Side-chain changes in an antibody Fv modelled against a RelE/StbE family toxin

The target was a type II toxin-antitoxin system mRNA interferase toxin of the RelE/StbE family, from Bacteria candidate phyla.

Target sequence: MKSIQYSPEFIKRWKRVPKNIKQKAIVKEKLFRQNCFHPSLKTHKLKGELSYQWAYSIDYHWRIVFYLNGNKAIFTTVGTHSVYK

Starting heavy and light chains, each numbered sequentially: VH: DVQLQESGPSLVKPSQTLSLTCSVTGDSIAYDLWSWIRKFPGNRLEYMGYVFYDGTTFYNPSLKSRISITRDTSKNQYYLDLNSVTTEDTATYYCANSNFEYWGQGTLVTVSA VL: DIVLTQSPATLSVTPGNSVSLSCRASQSVERDLHWYQQKSHESPRLLIKYADELNSGIPSRFSGSGSGTDFTLSINSVETEDFGMYFCQQGDTFLLTFGGGTKLEIK

Here is the predicted structure of the unmutated complex.
């Protein structure tokens, strides 16, 4: 059971997400609410300056970045993963 | 193509609740952020707030507890309720999608005794 | 609140001439600044998004520039259909704000 809060940056980035990716993201978010480490999300911890944050996959290219605070998840951004590889 | 259409009364008395509906075709409201904006006489635009795909909302602090934005995904509609209106709430009300590429035609609501 | 100040308030122009409209933000909005045209009895029409991205279907005589606090909408060779109100809007915060508008009118 996770309540989700959306940061201002997440809302701003969401507006630029393609429609088909928005649809996939919402399906994956249902899994996230059940278990943020569900295997199909491929959730992983970020490195370096982002080491307290996690990312999970919407699809092959698109990620959501979040951190955990108790029973809450804070979505901080959404975007493609190419810049982090 | 996405289309938005506002509907509701054009005349509301002071102290009553202004209630509007935005009907959306060509897209599902279940997957995005949906906004209300109003334009006062004198061409001032004011962002009123949004409802997000999970039902969470943001409201302009200037509207405080008077505003409510809700949705019904089964009807593909979202709604504006503005309580305790005064003549200062006279404006054209617009609904719009997340990136403001699509707007409704607007509906003029006059608040008058 | 982020205040957007548009100048001039009114701009009179002969068709065929070029014009520039200014929008200044009270604090940086990075590139999250957008431009709209609104003619009488019509809804706003998105022209420029993210400071300089031309929206689909908008004529190339429209362009935008700027970042941070100072932004410009340019109309190269104004046509009679371009007369109307122009608004800037920032999307950097939850509370979106609009400028007061510039009226573009025939000289």
């Amino acid at each position: 059971m996770k309540s989700i809060q959306y940061s201002p940056e997440f809302i701003k980035r969401w507006k630029r997400v393609p429609k088909n990716i928005k649809q996939k993201a919402i399906v994956k978010e249902k899994l996230f609410r059940q278990n943020c480490f569900h295997p199909s999300l491929k959730t992983h911890k970020l490195k370096g300056e982002l080491s307290y944050q996690w990312a999970y996959s919407i699809d092959y290219h698109w990620r959501i970045v979040f951190y955990l605070n108790g029973n809450k998840a804070i979505f901080t951004t959404v975007g493609t993963h190419s810049v982090y590889k | 193509d996405v289309q938005l259409q506002e509907s509701g009364p054009s005349l509301v008395k002071p102290s009553q609740t202004l209630s509007l509906t935005c009907s959306v075709t060509g897209d599902s409201i279940a997957y995005d952020l949906w906004s209300w904006i109003r334009k006062f006489p004198g061409n001032r635009l004011e962002y009123m707030g949004y409802v997000f795909y999970d039902g969470t909302t943001f409201y302009n602090p200037s509207l405080k507890s008077r505003i409510s934005i809700t949705r019904d995904t089964s009807k593909n509609q979202y709604y504006l309720d503005l309580n305790s209106v005064t003549t200062e709430d006279t404006a054209t009300y617009y609904c719009a999608n997340s990136n403001f590429e699509y707007w409704g035609q607007g509906t003029l609501v006059t608040v008058s005794a | 609140d982020i205040v957007l100040t548009q100048s001039p308030a009114t701009l009179s122009v002969t068709p065929g001439n070029s014009v520039s409209l200014s929008c200044r933000a009270s604090q940086s909005v990075e590139r999250d600044l957008h431009w709209y045209q609104q003619k009488s009895h019509e809804s706003p029409r998105l022209l420029i998004k993210y400071a300089d991205e031309l929206n689909s279907g908008i004529p190339s005589r429209f362009s935008g520039s700027g970042s941070g606090t100072d932004f410009t909408l340019s109309i190269n060779s104004v046509e009679t259909e371009d007369f109307g109100m122009y608004f800037c809007q920032q999307g950097d915060t939850f509370l979106l704000t609009f400028g007061g508008g510039t009226k573009l009118e025939i000289k």

All structures were computed, and every statement about binding is a prediction from a modelled interface rather than a measurement.

Step 1. Heavy Tyr31Asp, in CDR-H1, gave a predicted loss in complex formation. The tyrosine had rested against Gln23 and Ile26 on a target helix, and the variant could not be placed reliably. Aspartate is short and charged, so it probably could not cover the hydrophobic isoleucine as the ring had. The starting design remained the parent, the best design so far and the basis for the next change.

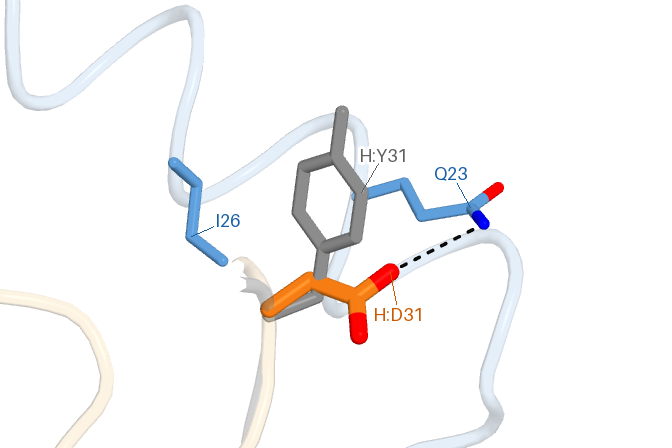
Heavy Tyr31Asp beside target Gln23 and Ile26, with the old side chain in gray, the new one in orange and target residues in blue. Dashes in these pictures mark polar contacts in a single prediction; the discussion ignores those that don't recur across predictions.

Step 2. When heavy Thr56Ile was introduced into CDR-H2, predicted binding weakened. The threonine had only grazed Tyr6, on a target strand, and the isoleucine variant had no dependable pose. Replacing a hydroxyl with hydrocarbon might have been expected to suit an aromatic neighbour, and the contacts did not explain the loss. The change was dropped.

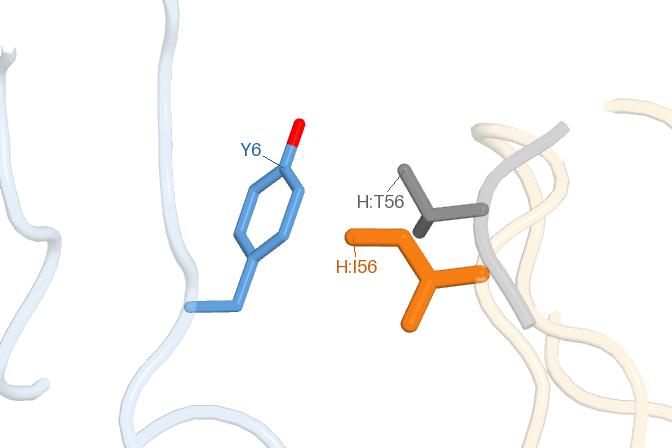
Heavy Thr56Ile near target Tyr6.

Step 3. The heavy Leu33Phe variant, altered in CDR-H1, was predicted to associate less readily than the parent. The leucine had made marginal contact with target Ile11, while the phenylalanine left the docking uncertain. A larger, rigid ring may have been hard to accommodate at this spot. Leucine stayed.

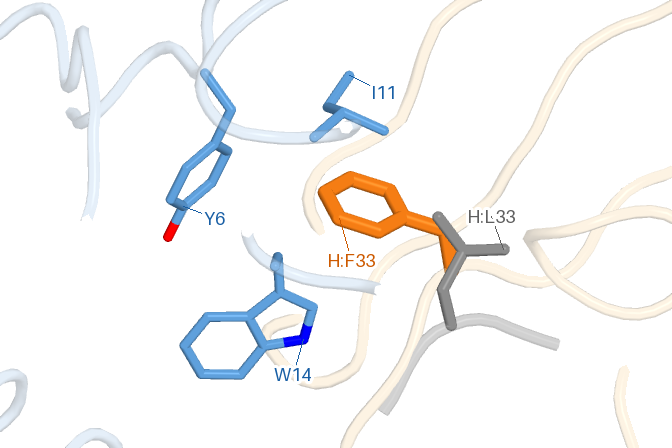
Heavy Leu33Phe with target Tyr6, Ile11 and Trp14.

Step 4. Incorporating light Tyr50Asp in CDR-L2 reduced predicted affinity. The tyrosine had lain against target Arg16, and no trustworthy complex emerged with aspartate. Although an acid can pair with arginine, light Glu53 already did so in the parent. The broad face of the ring was perhaps more useful there than a second negative charge, and it was retained.

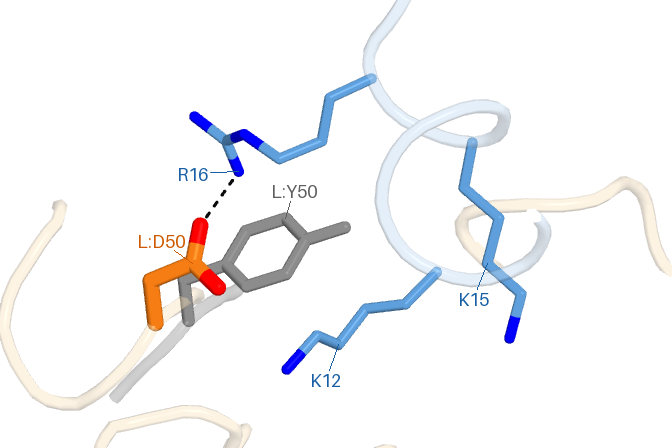
Light Tyr50Asp with target Lys12, Lys15 and Arg16.

Step 5. Heavy Asp54Ser, in CDR-H2, appeared beneficial to modelled binding. Both the aspartate and the serine packed against target Tyr6, so the contacts alone did not account for the gain. A small neutral residue may have been easier to bury beside the ring than a carboxylate, which is costly to strip of water. This variant became the parent.

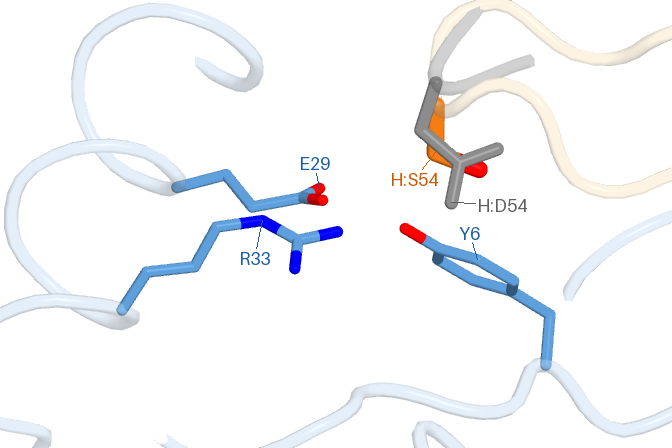
Heavy Asp54Ser with target Tyr6, Glu29 and Arg33.

Step 6. The predicted effect of heavy Phe52Arg, in CDR-H2, was strongly detrimental. The phenylalanine had nestled among target Tyr6, Phe10, Ile11 and Trp14, a hydrophobic patch where strand and helix meet. With arginine, the model found no convincing arrangement of the complex. A flexible, charged side chain was presumably a poor substitute for a nonpolar ring in those surroundings, and the change was discarded.

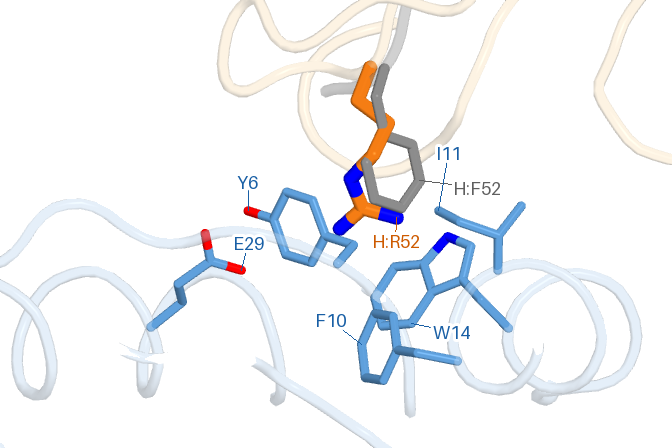
Heavy Phe52Arg with target Tyr6, Phe10, Ile11, Trp14 and Glu29.

Step 7. Heavy Thr56Ile, now made on the Ser54 parent, made essentially no difference to predicted complex formation. In this background the threonine already sat against target Tyr6, and the isoleucine did the same. The contrast with step 2 suggested that the response depended on the neighbouring residues of the loop. Threonine was kept.

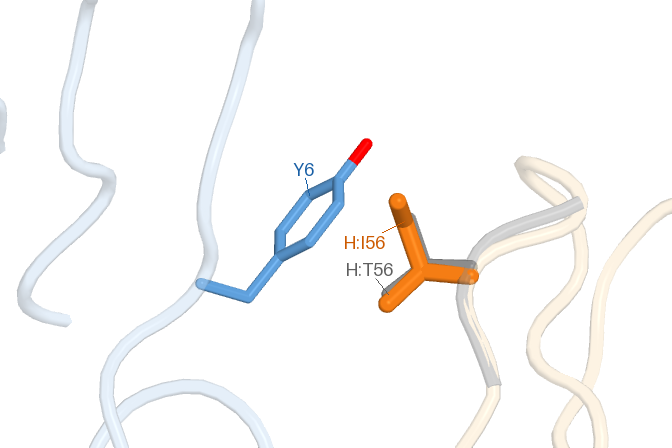
Heavy Thr56Ile alongside target Tyr6.

Step 8. When heavy Asp32Asn in CDR-H1 and heavy Tyr53Val in CDR-H2 were introduced together, predicted binding weakened sharply. Asp32 had hydrogen-bonded to target Trp14 and lain against target Lys22, forming a salt bridge with it. Tyr53 had covered target Trp14, Ile26 and Glu29, with a hydrogen bond to the glutamate. The double variant yielded no reliable pose. Asparagine lacks the charge for a salt bridge, and valine lacks both the reach and the hydroxyl of tyrosine, but the loss could not be divided between them. Neither change was kept.

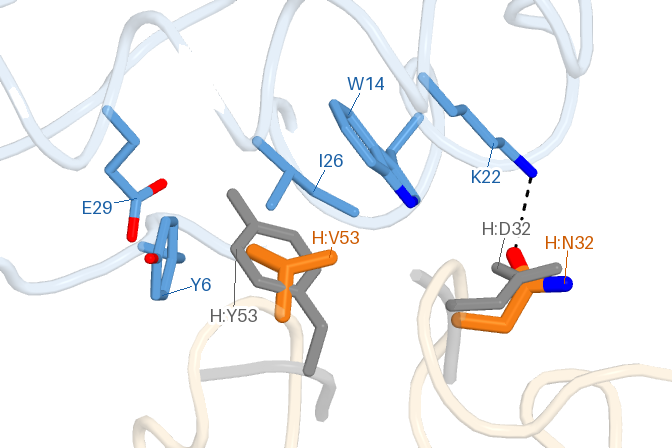
Heavy Asp32Asn and Tyr53Val with target Tyr6, Trp14, Lys22, Ile26 and Glu29.

Step 9. The heavy Tyr53Thr variant was predicted to associate far less readily than the parent. Threonine still met target Trp14 and Ile26 but no longer reached Glu29, and the pose shifted. The salt bridge from heavy Asp32 to target Lys22 was lost, as was the packing of heavy Phe52 on target Ile11 and of heavy Ser54 on target Tyr6.

New contacts did not compensate: heavy Tyr31 met target Lys22, heavy Leu33 met target Ile11, and heavy Thr56 hydrogen-bonded to target Arg33. The long aromatic side chain at position 53 thus seemed to hold the surrounding interface in register, and it stayed.

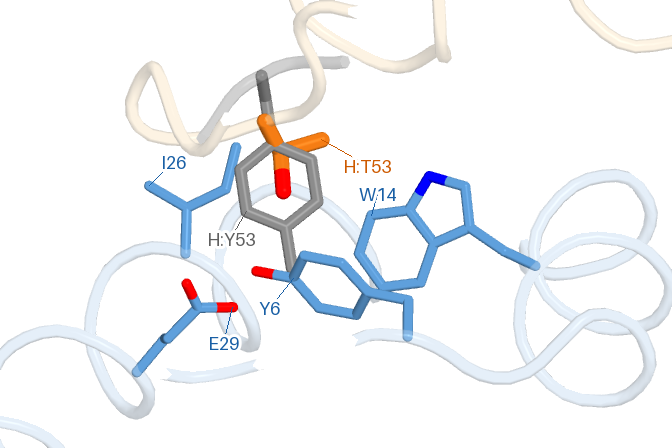
Heavy Tyr53Thr with target Tyr6, Trp14, Ile26 and Glu29.

Step 10. Incorporating light Glu30Val in CDR-L1 left predicted affinity about the same. The glutamate had only brushed target Lys12, and the valine made no lasting contact. That lysine had a salt-bridge partner in light Asp92, which may be why the outlying acid was dispensable. The parent was unchanged.

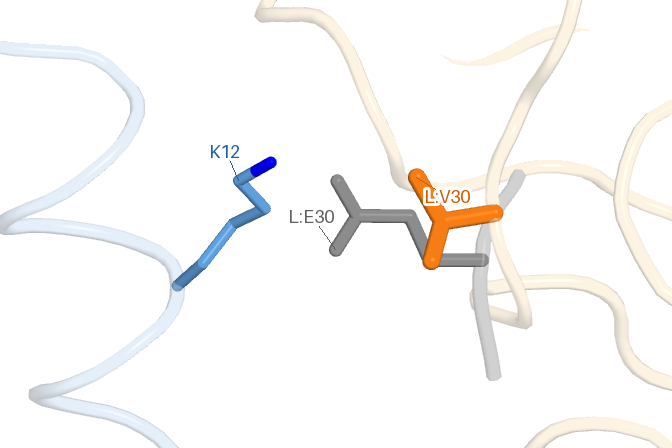
Light Glu30Val near target Lys12.

Step 11. Heavy Tyr31Ala appeared detrimental to modelled binding. The ring's packing on target Gln23 and Ile26 gave way to faint contacts with target Trp14, Lys22 and Ile26. As in step 1, a shorter side chain probably left this part of the helix less well covered. Alanine was not adopted.

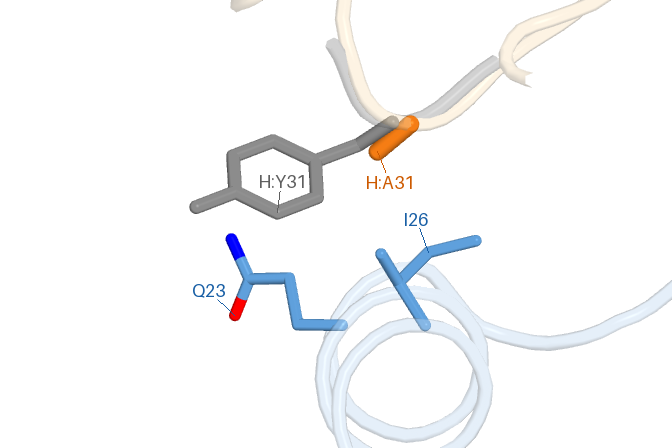
Heavy Tyr31Ala with target Gln23 and Ile26.

Step 12. The predicted effect of heavy Phe100Leu, in CDR-H3, was favorable. Neither residue made persistent contact with the target, but heavy Leu33 now packed against target Ile11. The benefit was therefore likely indirect, perhaps because the smaller hydrophobic side chain let the neighbouring loops settle differently. The variant, carrying heavy Ser54 and Leu100, became the parent.

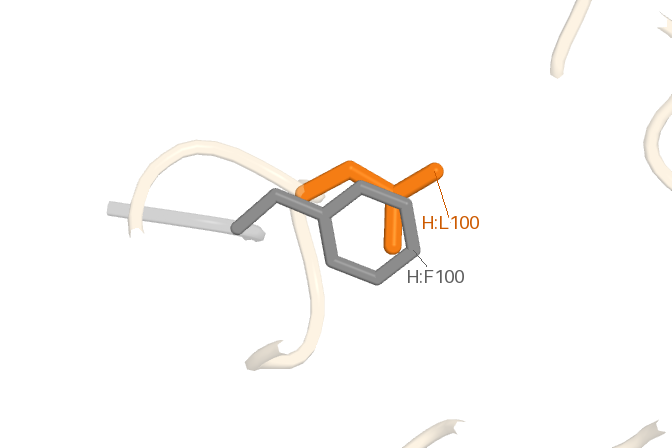
Heavy Phe100Leu, with no target residue close enough to be drawn.

Step 13. Heavy Phe52His brought a large predicted loss in complex formation. The packing of phenylalanine on target Tyr6, Phe10, Ile11 and Trp14 was replaced by an unsettled pose. Histidine kept a flat ring, but a smaller and more polar one, which suggested that aromatic character alone was insufficient for this patch. The change was rejected.

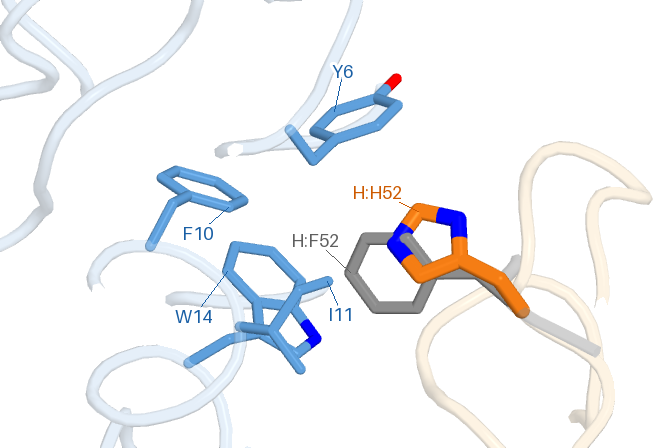
Heavy Phe52His with target Tyr6, Phe10, Ile11 and Trp14.

Step 14. When heavy Phe52Val was introduced, predicted binding weakened greatly. Valine preserved hydrophobicity, yet the model could not position the variant with confidence. It was probably too short to span the patch from target Tyr6 to Trp14. Together with the arginine and histidine results, this pointed to a need for both size and a nonpolar surface. Phenylalanine remained.

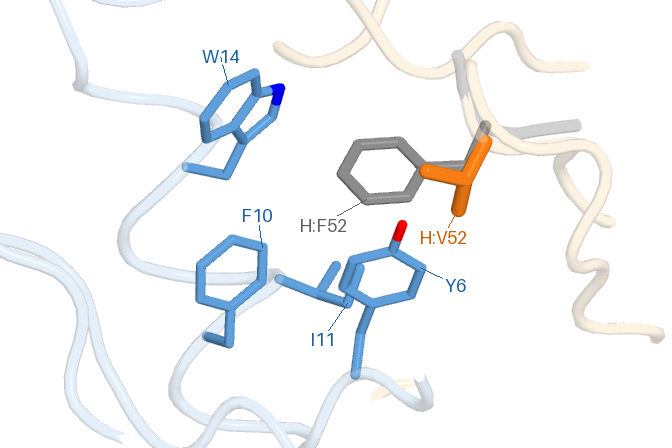
Heavy Phe52Val with target Tyr6, Phe10, Ile11 and Trp14.

Step 15. The heavy Thr56Trp variant was predicted to associate about as readily as the parent. Tryptophan kept the contact with target Tyr6 and extended it to Gln5. Elsewhere, heavy Leu33 met target Lys15 and heavy Tyr50 met target Ile11. The position evidently had room for a large ring, but the added contacts brought no clear benefit, and the change was set aside.

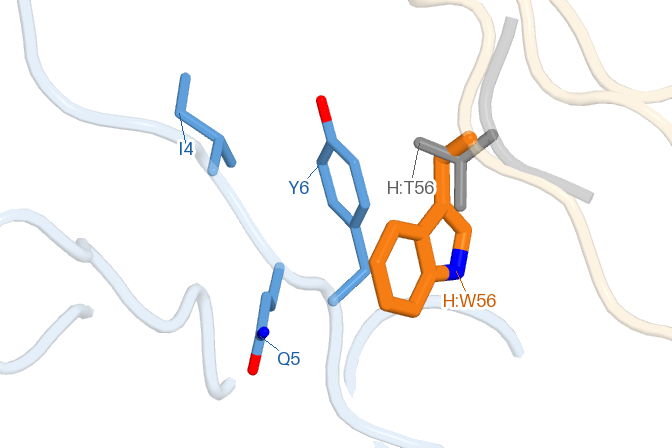
Heavy Thr56Trp with target Ile4, Gln5 and Tyr6.

Step 16. Incorporating heavy Tyr31Asp together with light Phe94Ser, in CDR-L3, boosted predicted affinity. Both changes gave up direct packing. Where Tyr31 had rested on target Gln23 and Ile26, the aspartate only skimmed these residues, Trp14 and Lys22. Where Phe94 had covered target Ser7, Pro8 and Ile11, the serine just grazed Pro8. Heavy Tyr50 gained packing on target Ile11 and heavy Ser98 gained a hydrogen bond to target Lys22, while heavy Leu33 lost its packing on Ile11 and heavy Thr56 its packing on Tyr6.

Removing the two rings may have allowed the Fv to seat differently. Neither change could be credited alone, because Tyr31Asp had been unfavorable on the starting design and Phe94Ser was never tried separately. Both were carried into the new parent.

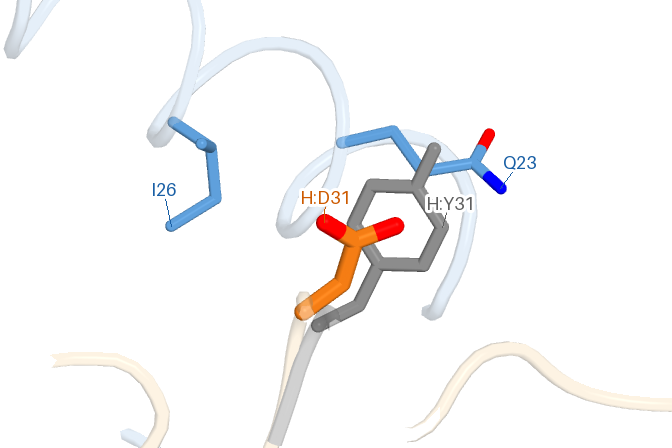
Heavy Tyr31Asp shown against target Gln23 and Ile26.

Step 17. Heavy Thr56Ile combined with light Asn55His, in CDR-L2, appeared inconsequential for modelled binding. Isoleucine turned a glancing contact with target Tyr6 into proper packing, while neither residue at light position 55 engaged the target consistently. As with tryptophan, more contact from heavy position 56 came without a gain. The pair was not kept.

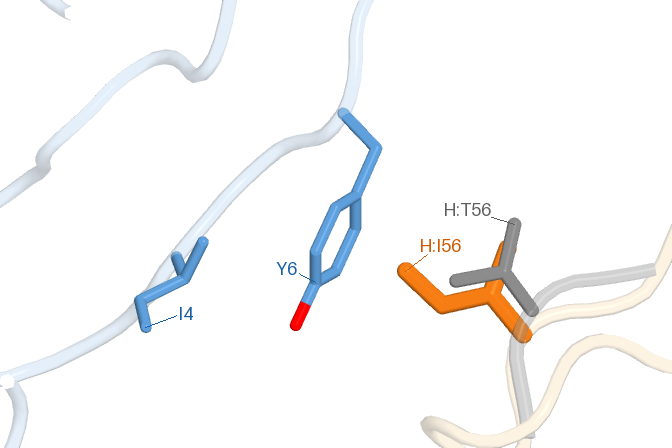
Heavy Thr56Ile with target Ile4 and Tyr6.

Step 18. The predicted effect of light Leu96Val, in CDR-L3, was neutral. Leucine and valine each lay at the very edge of contact with target Lys15, so shortening the hydrophobic side chain probably removed little of value. The parent stood.

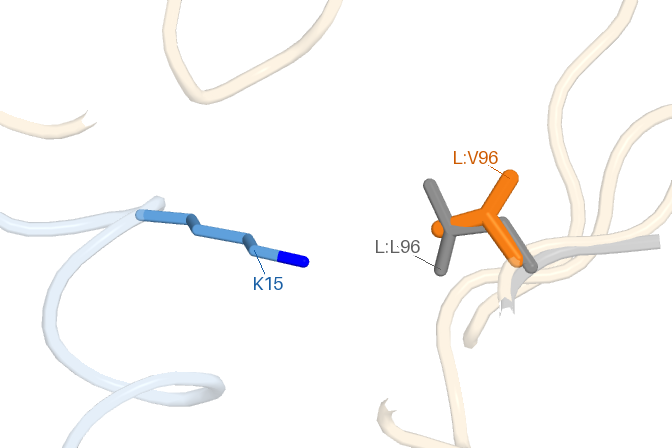
Light Leu96Val near target Lys15.

The best design was the one from step 16, carrying heavy Tyr31Asp, Asp54Ser and Phe100Leu and light Phe94Ser. It was predicted to bind far better than the starting design, and its interface was modelled with confidence.

Final sequences: VH: DVQLQESGPSLVKPSQTLSLTCSVTGDSIADDLWSWIRKFPGNRLEYMGYVFYSGTTFYNPSLKSRISITRDTSKNQYYLDLNSVTTEDTATYYCANSNLEYWGQGTLVTVSA VL: DIVLTQSPATLSVTPGNSVSLSCRASQSVERDLHWYQQKSHESPRLLIKYADELNSGIPSRFSGSGSGTDFTLSINSVETEDFGMYFCQQGDTSLLTFGGGTKLEIK

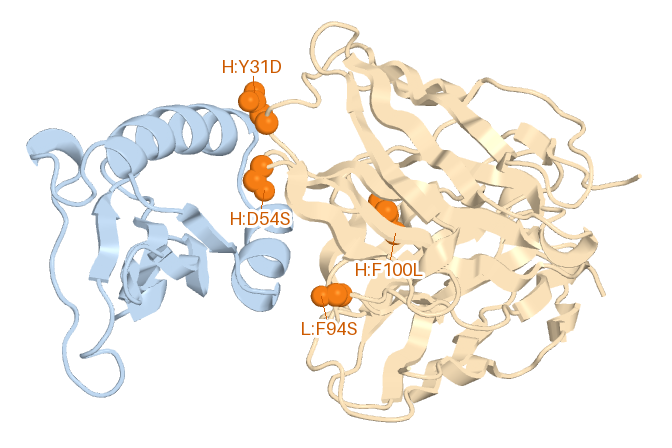
The whole final complex, with the target in pale blue, the binder in pale orange and the side chains that differ from the start as orange spheres.

Against this target, the predictions favored an aromatic core in CDR-H2. Heavy position 52 needed a large nonpolar ring for target Tyr6, Phe10, Ile11 and Trp14. Heavy position 53 needed the length and hydrogen bonding of tyrosine to lie along target Tyr6, Trp14 and Ile26 and reach Glu29. Beside them, heavy Tyr50 covered target Ile11, and neutral serine was preferred to aspartate at heavy position 54. Away from the target, leucine was preferred to phenylalanine at heavy position 100.

Around that core, the modelled complex matched the target's basic residues with acids: heavy Asp27 with Lys19, heavy Asp32 with Lys22, light Asp92 with Lys12 and light Glu53 with Arg16. These pairings were not tested individually. Heavy Ser98 added a hydrogen bond to target Lys22, and light Tyr50 supplied a ring against target Arg16.

The predictions argued against small or charged replacements in the aromatic core, phenylalanine at heavy position 33 and aspartate at light position 50. They also disfavored shortening heavy Tyr31 on its own, since a short residue there came out ahead only alongside light Ser94 in a later parent. Extra bulk at heavy position 56 and valine at light position 30 or 96 offered no predicted advantage.